Side-chain swaps in an antibody Fv against an acyl carrier protein

The target was the acyl carrier protein of Falseniella ignava, a small, acidic protein of the family that carries growing fatty acid chains. The binder, an antibody Fv, sat on a largely helical site where exposed hydrophobic side chains lay among aspartates and glutamates.

Target sequence: MNENSETYTVVRDMIVERFGVEEEKVAPSMTFDDLGADSLDVVELVMDIEDRFDIQFDDDRIGELNNIADAIDYIEELKGA

Starting Fv: VH: EVHLVESGGALVKPGGSLKLSCAASGFFPKTLAMSWVRQTPDKRLEWVATISFDGSETYYPDSVKGQFTISRDNAKNTLYLQMSSLKSEDTAMYYCSIMASKVLLYWGQGTSVTVSS VL: DVLMTQTPLSLPVSLGDQASISCKSSQSLVDDKGINRLEWYLQKPGQSPKLLVYKASNRFSGVPDRFSGSGSGTDFTLKISRVEAEDLGTYYCFQSYTDPLAFGGGTKLEIK

Structure prediction before any mutation:
């Protein structure tokens, strides 16, 4: 996962907006639990990401994502497809 | 997109049993809790059961506890409601719903249960 | 158990009017994280309910911005700034704070 990528920057800004966290405290290793995100927060974030990047997350793969870095890697995989 | 289709509703006599099914497809039936909600003829909505994403926890209001059993089969993306000892007050449209953090995000179109002599 | 009381039971409007629907709970719906656990659903005629607002004031994806939820604790309001024909139906509040989860009795929004 490239921390300086355009994808990371977009997702970080979404997280800042949705959860009200400070930009500099968002890190690729953060879990959704670290953000205080409940299941609804995660669903809404996924929907925002799908719309923003014009992609569709696979139901089975979302359960395998543990942190922001995993999400970024998956988004990049879907963009390259 | 999420798609929920309930089935199994029927006319049954008081004291009877019935098993409802809900086929789920699209966004995340395996990672979210699921619920049954019923709507009685007077249009009141009543939550009747919730099951956790992995099936390990179930929740019921006292009005149906011991009478209804919620279960799920994640391999088939299917939710079930086993109803027993049915009474006239159980007459309702039964909706399946996908639940996140106790919020009912998506609802099916419902299946009708009528309990009548 | 938490009792949910909606008013009015019926709300006749003309298209383009502002509409306001009240929901009151018998106890506070604020959770240990300070979040108001109150939702609004719309059931259009012949359809199942659909989520409009969650956590008192957050519009669910795809819900028009003419819908706004507000309030806290025990007193909550749903406002529709300019009623359109597609907004007609029955509105339900729902407390997602504590079991048994519970709906209000509904408010029917209908044409005068």

All structures and binding changes were computed by a model that scored predicted interfaces, and none was measured. Binder residues are marked VH or VL, and numbering is sequential along each chain. Each trial altered the parent sequence, meaning the best design up to that point.

Trial 1 made the swap VH L32F in CDR-H1, and computed binding went down. The leucine had rested against target V43, whereas the phenylalanine variant could not be placed with confidence. The ring may have fitted that spot poorly, and leucine stayed.

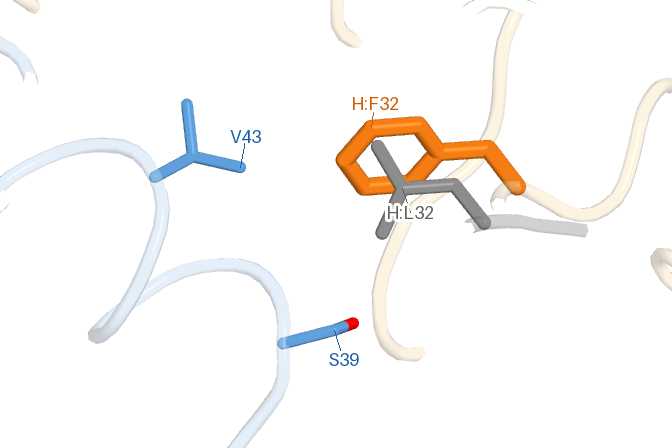
VH L32F near target S39 and V43, with the old side chain gray, the new one orange and target residues blue. Each close-up shows one of several predicted models, with close polar atoms joined by dashes; a bond that most other predictions lack is treated as absent in the text.

Trial 2 paired VH K30F with VH L32A and was inferior by the score. The swaps removed a lysine that formed a salt bridge with target D60 and shortened the side chain touching target V43. No reliable pose emerged to show which mattered, and neither was kept.

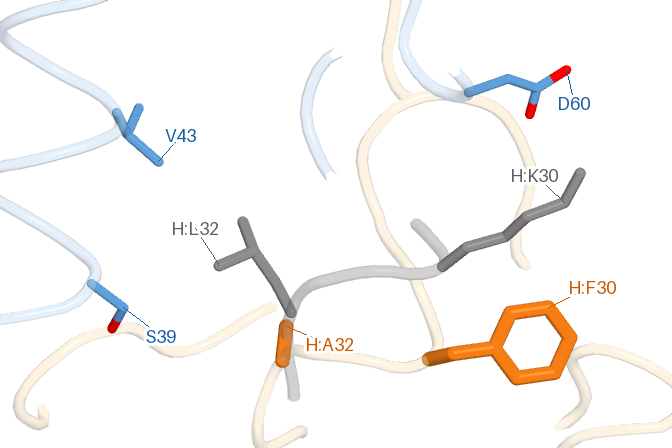
VH K30F and L32A with target S39, V43 and D60.

In trial 3, VH F27L and VH K102N sent computed binding up. The CDR-H1 phenylalanine had lain against target V46 and I62, while leucine met F57, D59 and I62, perhaps because a flexible, branched chain settled more easily beside that target loop. VH 102, in CDR-H3, had no lasting contact before or after, though its contribution could not be excluded. Both swaps entered the parent sequence.

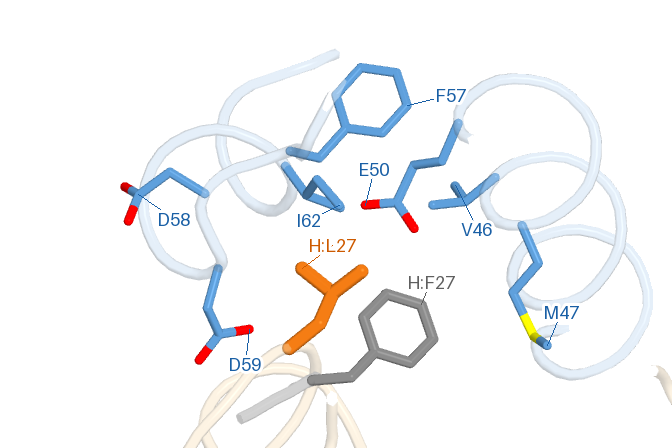
VH F27L among target V46, F57, D59 and I62.

Trial 4 combined VH K30E and VH S101Q, and computed binding fell sharply. The lysine had contacted target D59 and paired with D60, and the CDR-H3 serine had hydrogen-bonded to target S39. The variant had no dependable pose and was dropped. Glutamate may have been repelled by the aspartates, or glutamine may have been too long for the serine's place.

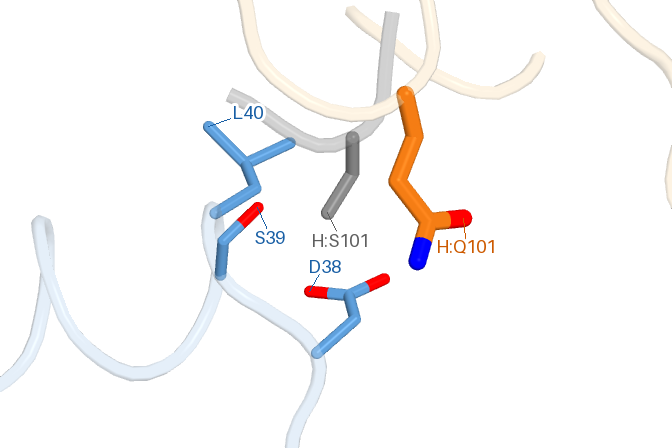
VH S101Q beside target D38, S39 and L40.

Trial 5, VL V30L with VL F60S, was far superior by the score. In CDR-L2, the phenylalanine had leaned on target E44, whereas serine hydrogen-bonded to it, and a hydroxyl is the more natural partner for a carboxylate. VL 30, in CDR-L1, made no steady contact in either form, so the serine was the likelier cause, though it was not tested alone.

The wider interface shifted too. VH Y106 and VL S61 gained contact with target M47, and the VL R59 backbone bonded to target R18. Meanwhile VH K30 lost its bonds to target D59 and D60, and VH S101 its backbone bond to target S39. Both swaps were carried forward.

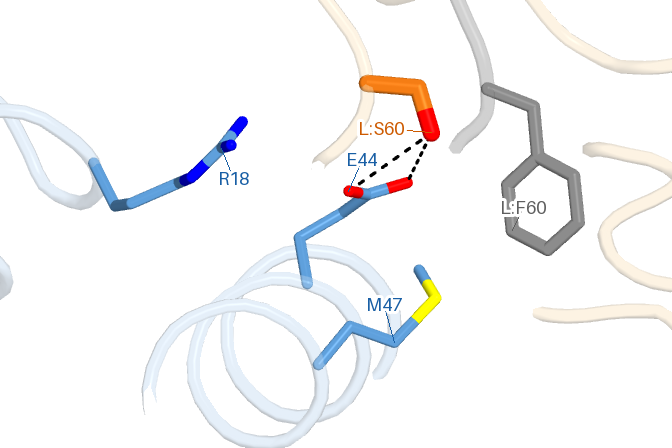
VL F60S with target R18, E44 and M47.

With VH L32K alone, in trial 6, computed binding went down steeply. The leucine now only grazed target S39 and V43, yet the lysine variant could not be confidently positioned. A charge was probably costly so near the hydrophobic V43, and leucine remained.

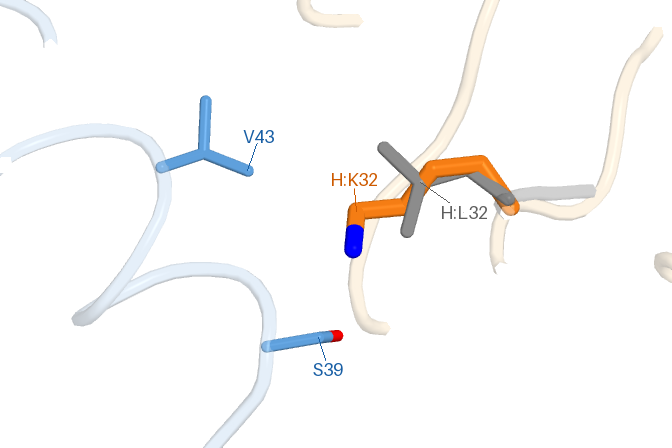
VH L32K, overlaid on the earlier design's pose, near target S39 and V43.

Trial 7 joined VH L32I to VH L105V and was about level by the score. Isoleucine kept a faint contact with target V43. In CDR-H3, leucine 105 had packed against target L40 and V43, while valine lightly brushed those two, E44 and M47. VH K30 regained its salt bridge with target D60, but the parent sequence stood.

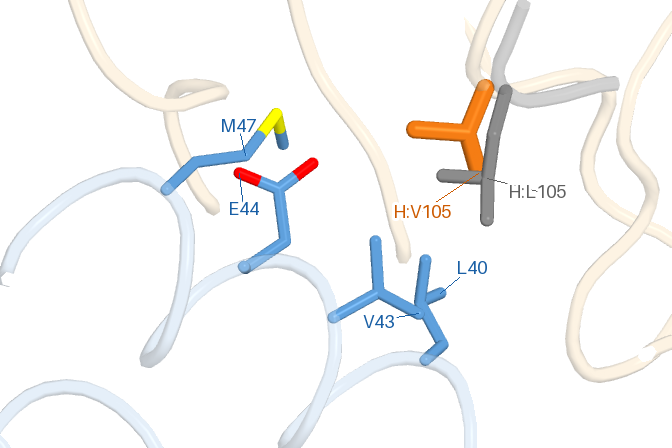
VH L105V facing target L40, V43, E44 and M47.

Trial 8 made VH L105V by itself, and computed binding rose. Valine again traded firm packing for light contacts, which did not obviously explain a gain. However, VH S101 recovered its backbone bond to target S39, so the smaller residue may have let CDR-H3 settle better. The comparison with trial 7 suggested that VH L32I had cancelled the benefit there. Valine joined the parent sequence.

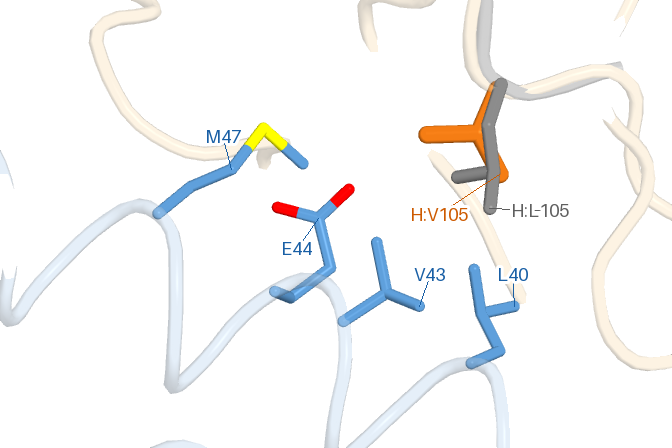
VH L105V as a single swap, with target L40, V43, E44 and M47.

Trial 9 introduced VH L27E and VL S61K, a pair far inferior by the score. Glutamate still touched target F57 and I62 but sat close to the like-charged E50. Lysine formed a salt bridge with target D51 while giving up the serine's hydrogen bonds to D48. Backbone bonds from VH E1 to target E50 and from VL R59 to target R18 also disappeared. The new contacts apparently could not repay these costs, and both swaps were discarded.

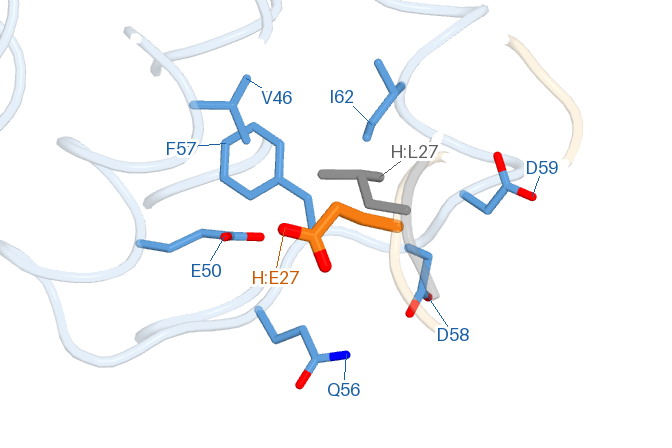
VH L27E near target E50, F57, D59 and I62.

In trial 10, VL Y54S and VL S60A lowered computed binding greatly. The framework tyrosine had hydrogen-bonded to target R18 and covered L40 and E44, but serine scarcely reached L40. Alanine at VL 60 lacked the hydroxyl that had bonded to target E44, and the salt bridge from VL R37 to target D38 was lost as well. Either swap could have been responsible, and neither was retained.

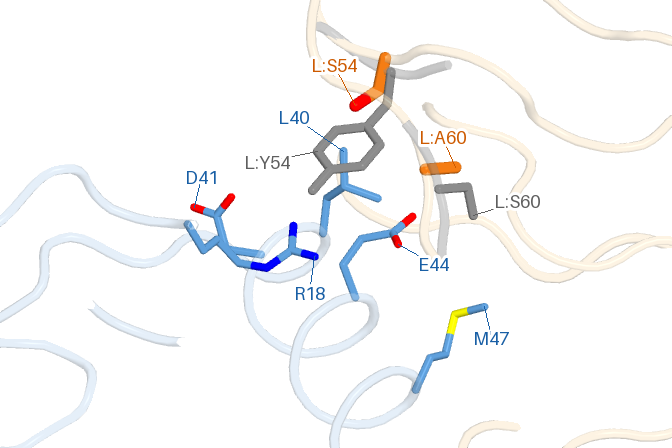
VL Y54S and S60A with target R18, L40 and E44.

Trial 11 tested VH A100Y with VH S101R and proved much inferior by the score. The alanine had fitted against target S39 and L40, with the serine bonded to S39. No trustworthy pose was found for the variant, plausibly because two large side chains crowded a close approach by CDR-H3. The small residues stayed.

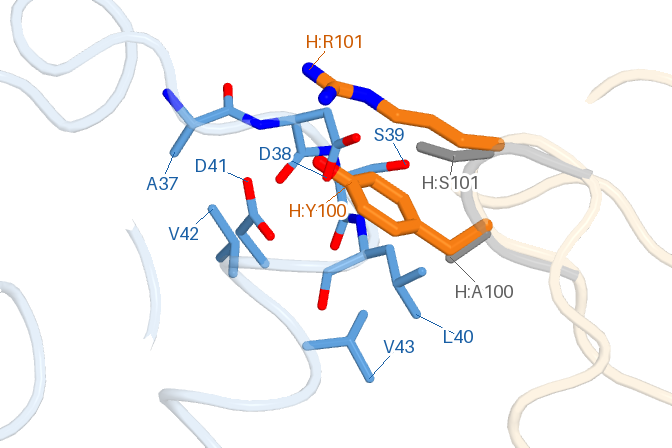
VH A100Y and S101R, laid onto the earlier design's pose, around target D38, S39 and L40.

VH L27V and VH L32I made up trial 12, and computed binding dropped a long way. Valine touched target D59 but no longer reached F57 or I62, and isoleucine had no stable contact. VH F28 lost its backbone bond to target D59, while VH A100 and S101 each lost a contact with target S39. These chemically mild swaps seemed to loosen both loops and were set aside.

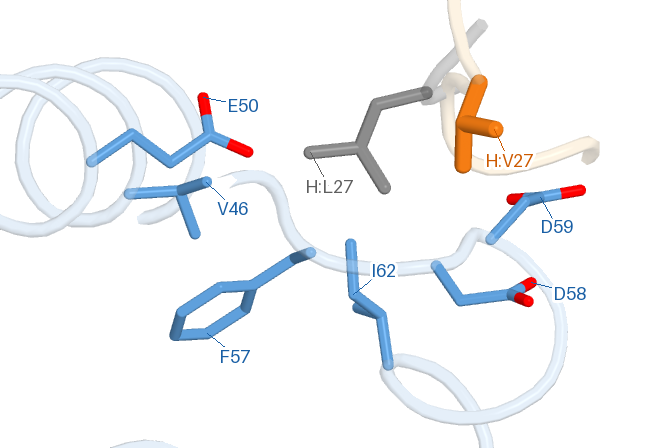
VH L27V with target F57, D59 and I62.

Trial 13 brought in VH F28R and VH V103K, and the result was far inferior by the score. The phenylalanine had covered target V43 and V46, its backbone bonded to D59, and the valine had touched target L40. The variant's placement was uncertain, and it was not kept. Although the target was acidic overall, these positions faced hydrophobic surface that probably suited charges poorly.

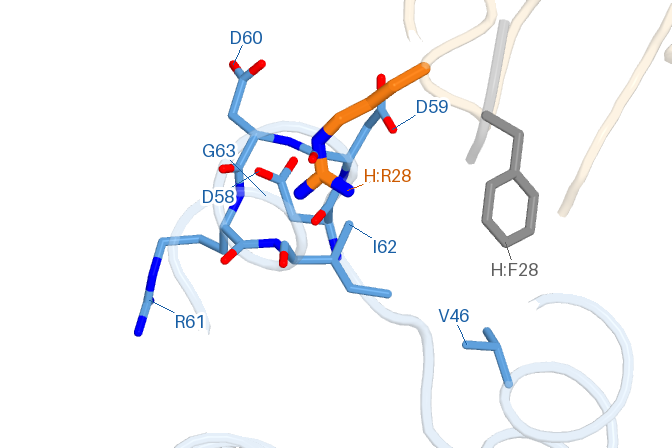
VH F28R, superimposed on the earlier design's pose, near target V46, D59 and I62.

Trial 14 coupled VH L27K with VL Y54N, and computed binding went down heavily. Lysine made a salt bridge with target E50 but left F57 and I62. Asparagine kept contact with target L40 without the tyrosine's hold on R18 and E44, and VH F28 came away from target V43 and V46. The lost contacts likely outweighed the new charge pair, and the parent sequence was unchanged.

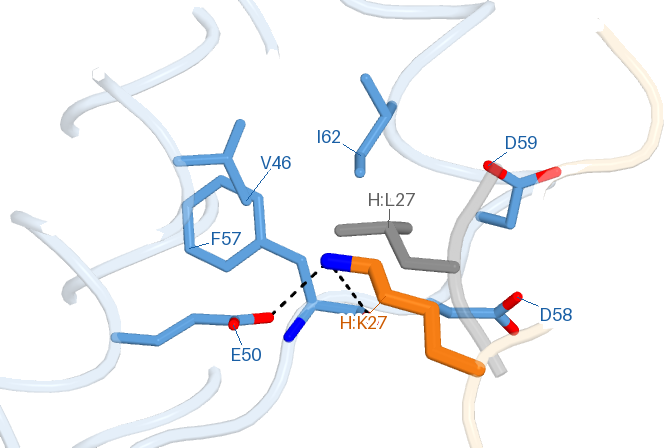
VH L27K among target E50, F57, D59 and I62.

In trial 15, VL N58K plus VL S60L was greatly inferior by the score. Lysine reached target D41 for a salt bridge where asparagine had made no regular contact. Leucine, however, only skimmed target E44 and could not replace the serine's hydrogen bond. VL Y54 also lost its bond to target R18, and VH Y106 its contact with target M47. Despite some gains elsewhere in VH, the pair was dropped.

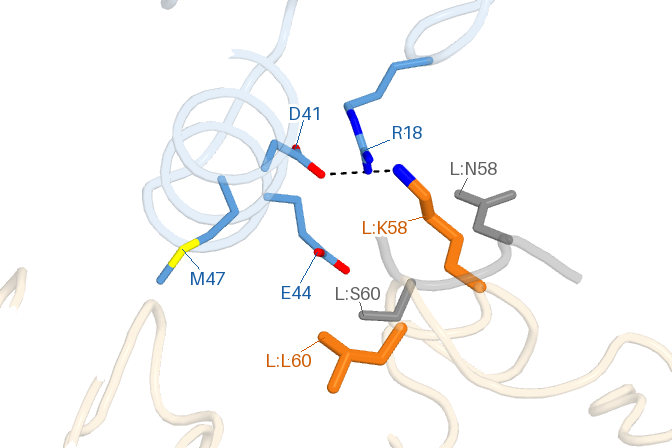
VL N58K and S60L with target R18, D41, E44 and M47.

Trial 16 applied VH A100I and VH Y106W, and computed binding showed a large fall. Isoleucine added target V43 to the alanine's contacts, and tryptophan met target V43 and M47 as tyrosine had. Elsewhere, VH E1 and S101 lost their backbone bonds to target E50 and S39, and VH F28 left target V46. The extra bulk may have displaced its neighbors, and neither swap was adopted.

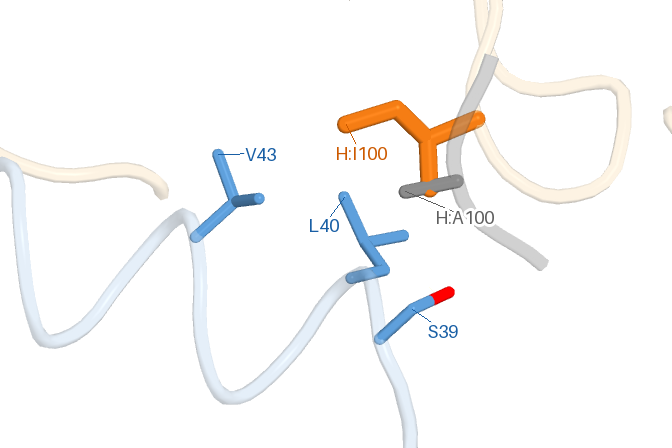
VH A100I against target S39, L40 and V43.

Trial 17 restored two starting residues through VH L27F and VL S60F, leaving the design far inferior by the score. The VH ring lay on target V43 and V46 instead of F57, D59 and I62, and the VL ring touched target E44 without a hydrogen bond. VL Y54 switched its bond from target R18 to E44, and salt bridges from VL R37 to target D38 and VL K55 to target D41 broke. The parent sequence was retained.

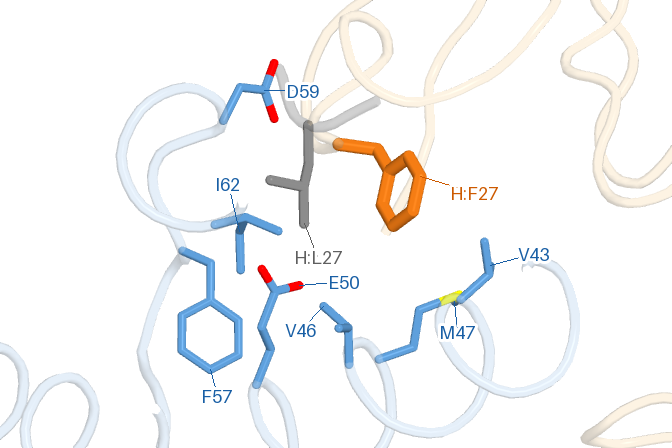
VH L27F with target V43, V46, F57, D59 and I62.

The best design came from trial 8 and carried VH F27L, K102N and L105V with VL V30L and F60S. It was far superior to the start by the score, and its predicted interface was moderately confident.

Final Fv: VH: EVHLVESGGALVKPGGSLKLSCAASGLFPKTLAMSWVRQTPDKRLEWVATISFDGSETYYPDSVKGQFTISRDNAKNTLYLQMSSLKSEDTAMYYCSIMASNVLVYWGQGTSVTVSS VL: DVLMTQTPLSLPVSLGDQASISCKSSQSLLDDKGINRLEWYLQKPGQSPKLLVYKASNRSSGVPDRFSGSGSGTDFTLKISRVEAEDLGTYYCFQSYTDPLAFGGGTKLEIK

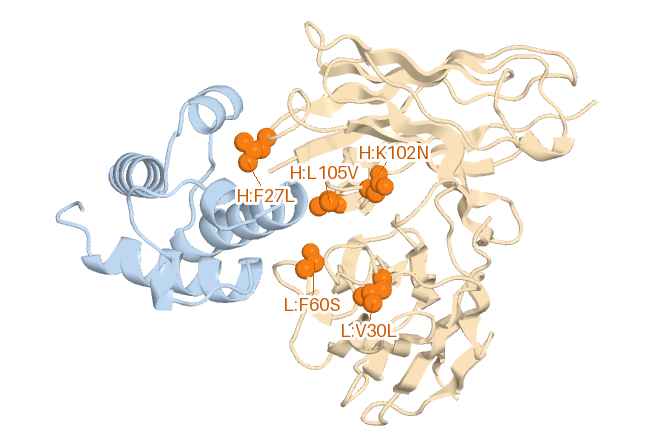
The whole final complex, with the target pale blue, the binder pale orange and side chains that differ from the start as orange spheres.

Against this target, the predictions favored closely fitted hydrophobic side chains on VH: leucine at 27 for target F57 and I62, phenylalanine at 28 for V43 and V46, valine at 103 for L40, and tyrosine at 106 for V43 and M47. They also favored small residues at VH 100 and 101, beside target S39. On VL they favored polar partners, with R37 and K55 at the target's D38 and D41 patch, Y54 spanning target R18, L40 and E44, and serines at 60 and 61 bonding to target E44 and D48. Only the preferences for leucine at VH 32 and valine at VH 105 rested on single swaps, and the rest were inferred from paired swaps or contacts.

The predictions disfavored added bulk in CDR-H3, charges facing the hydrophobic surface, and loss of the hydroxyl at VL 60. Designs that gained a salt bridge while giving up existing packing or hydrogen bonds did not improve in computed binding.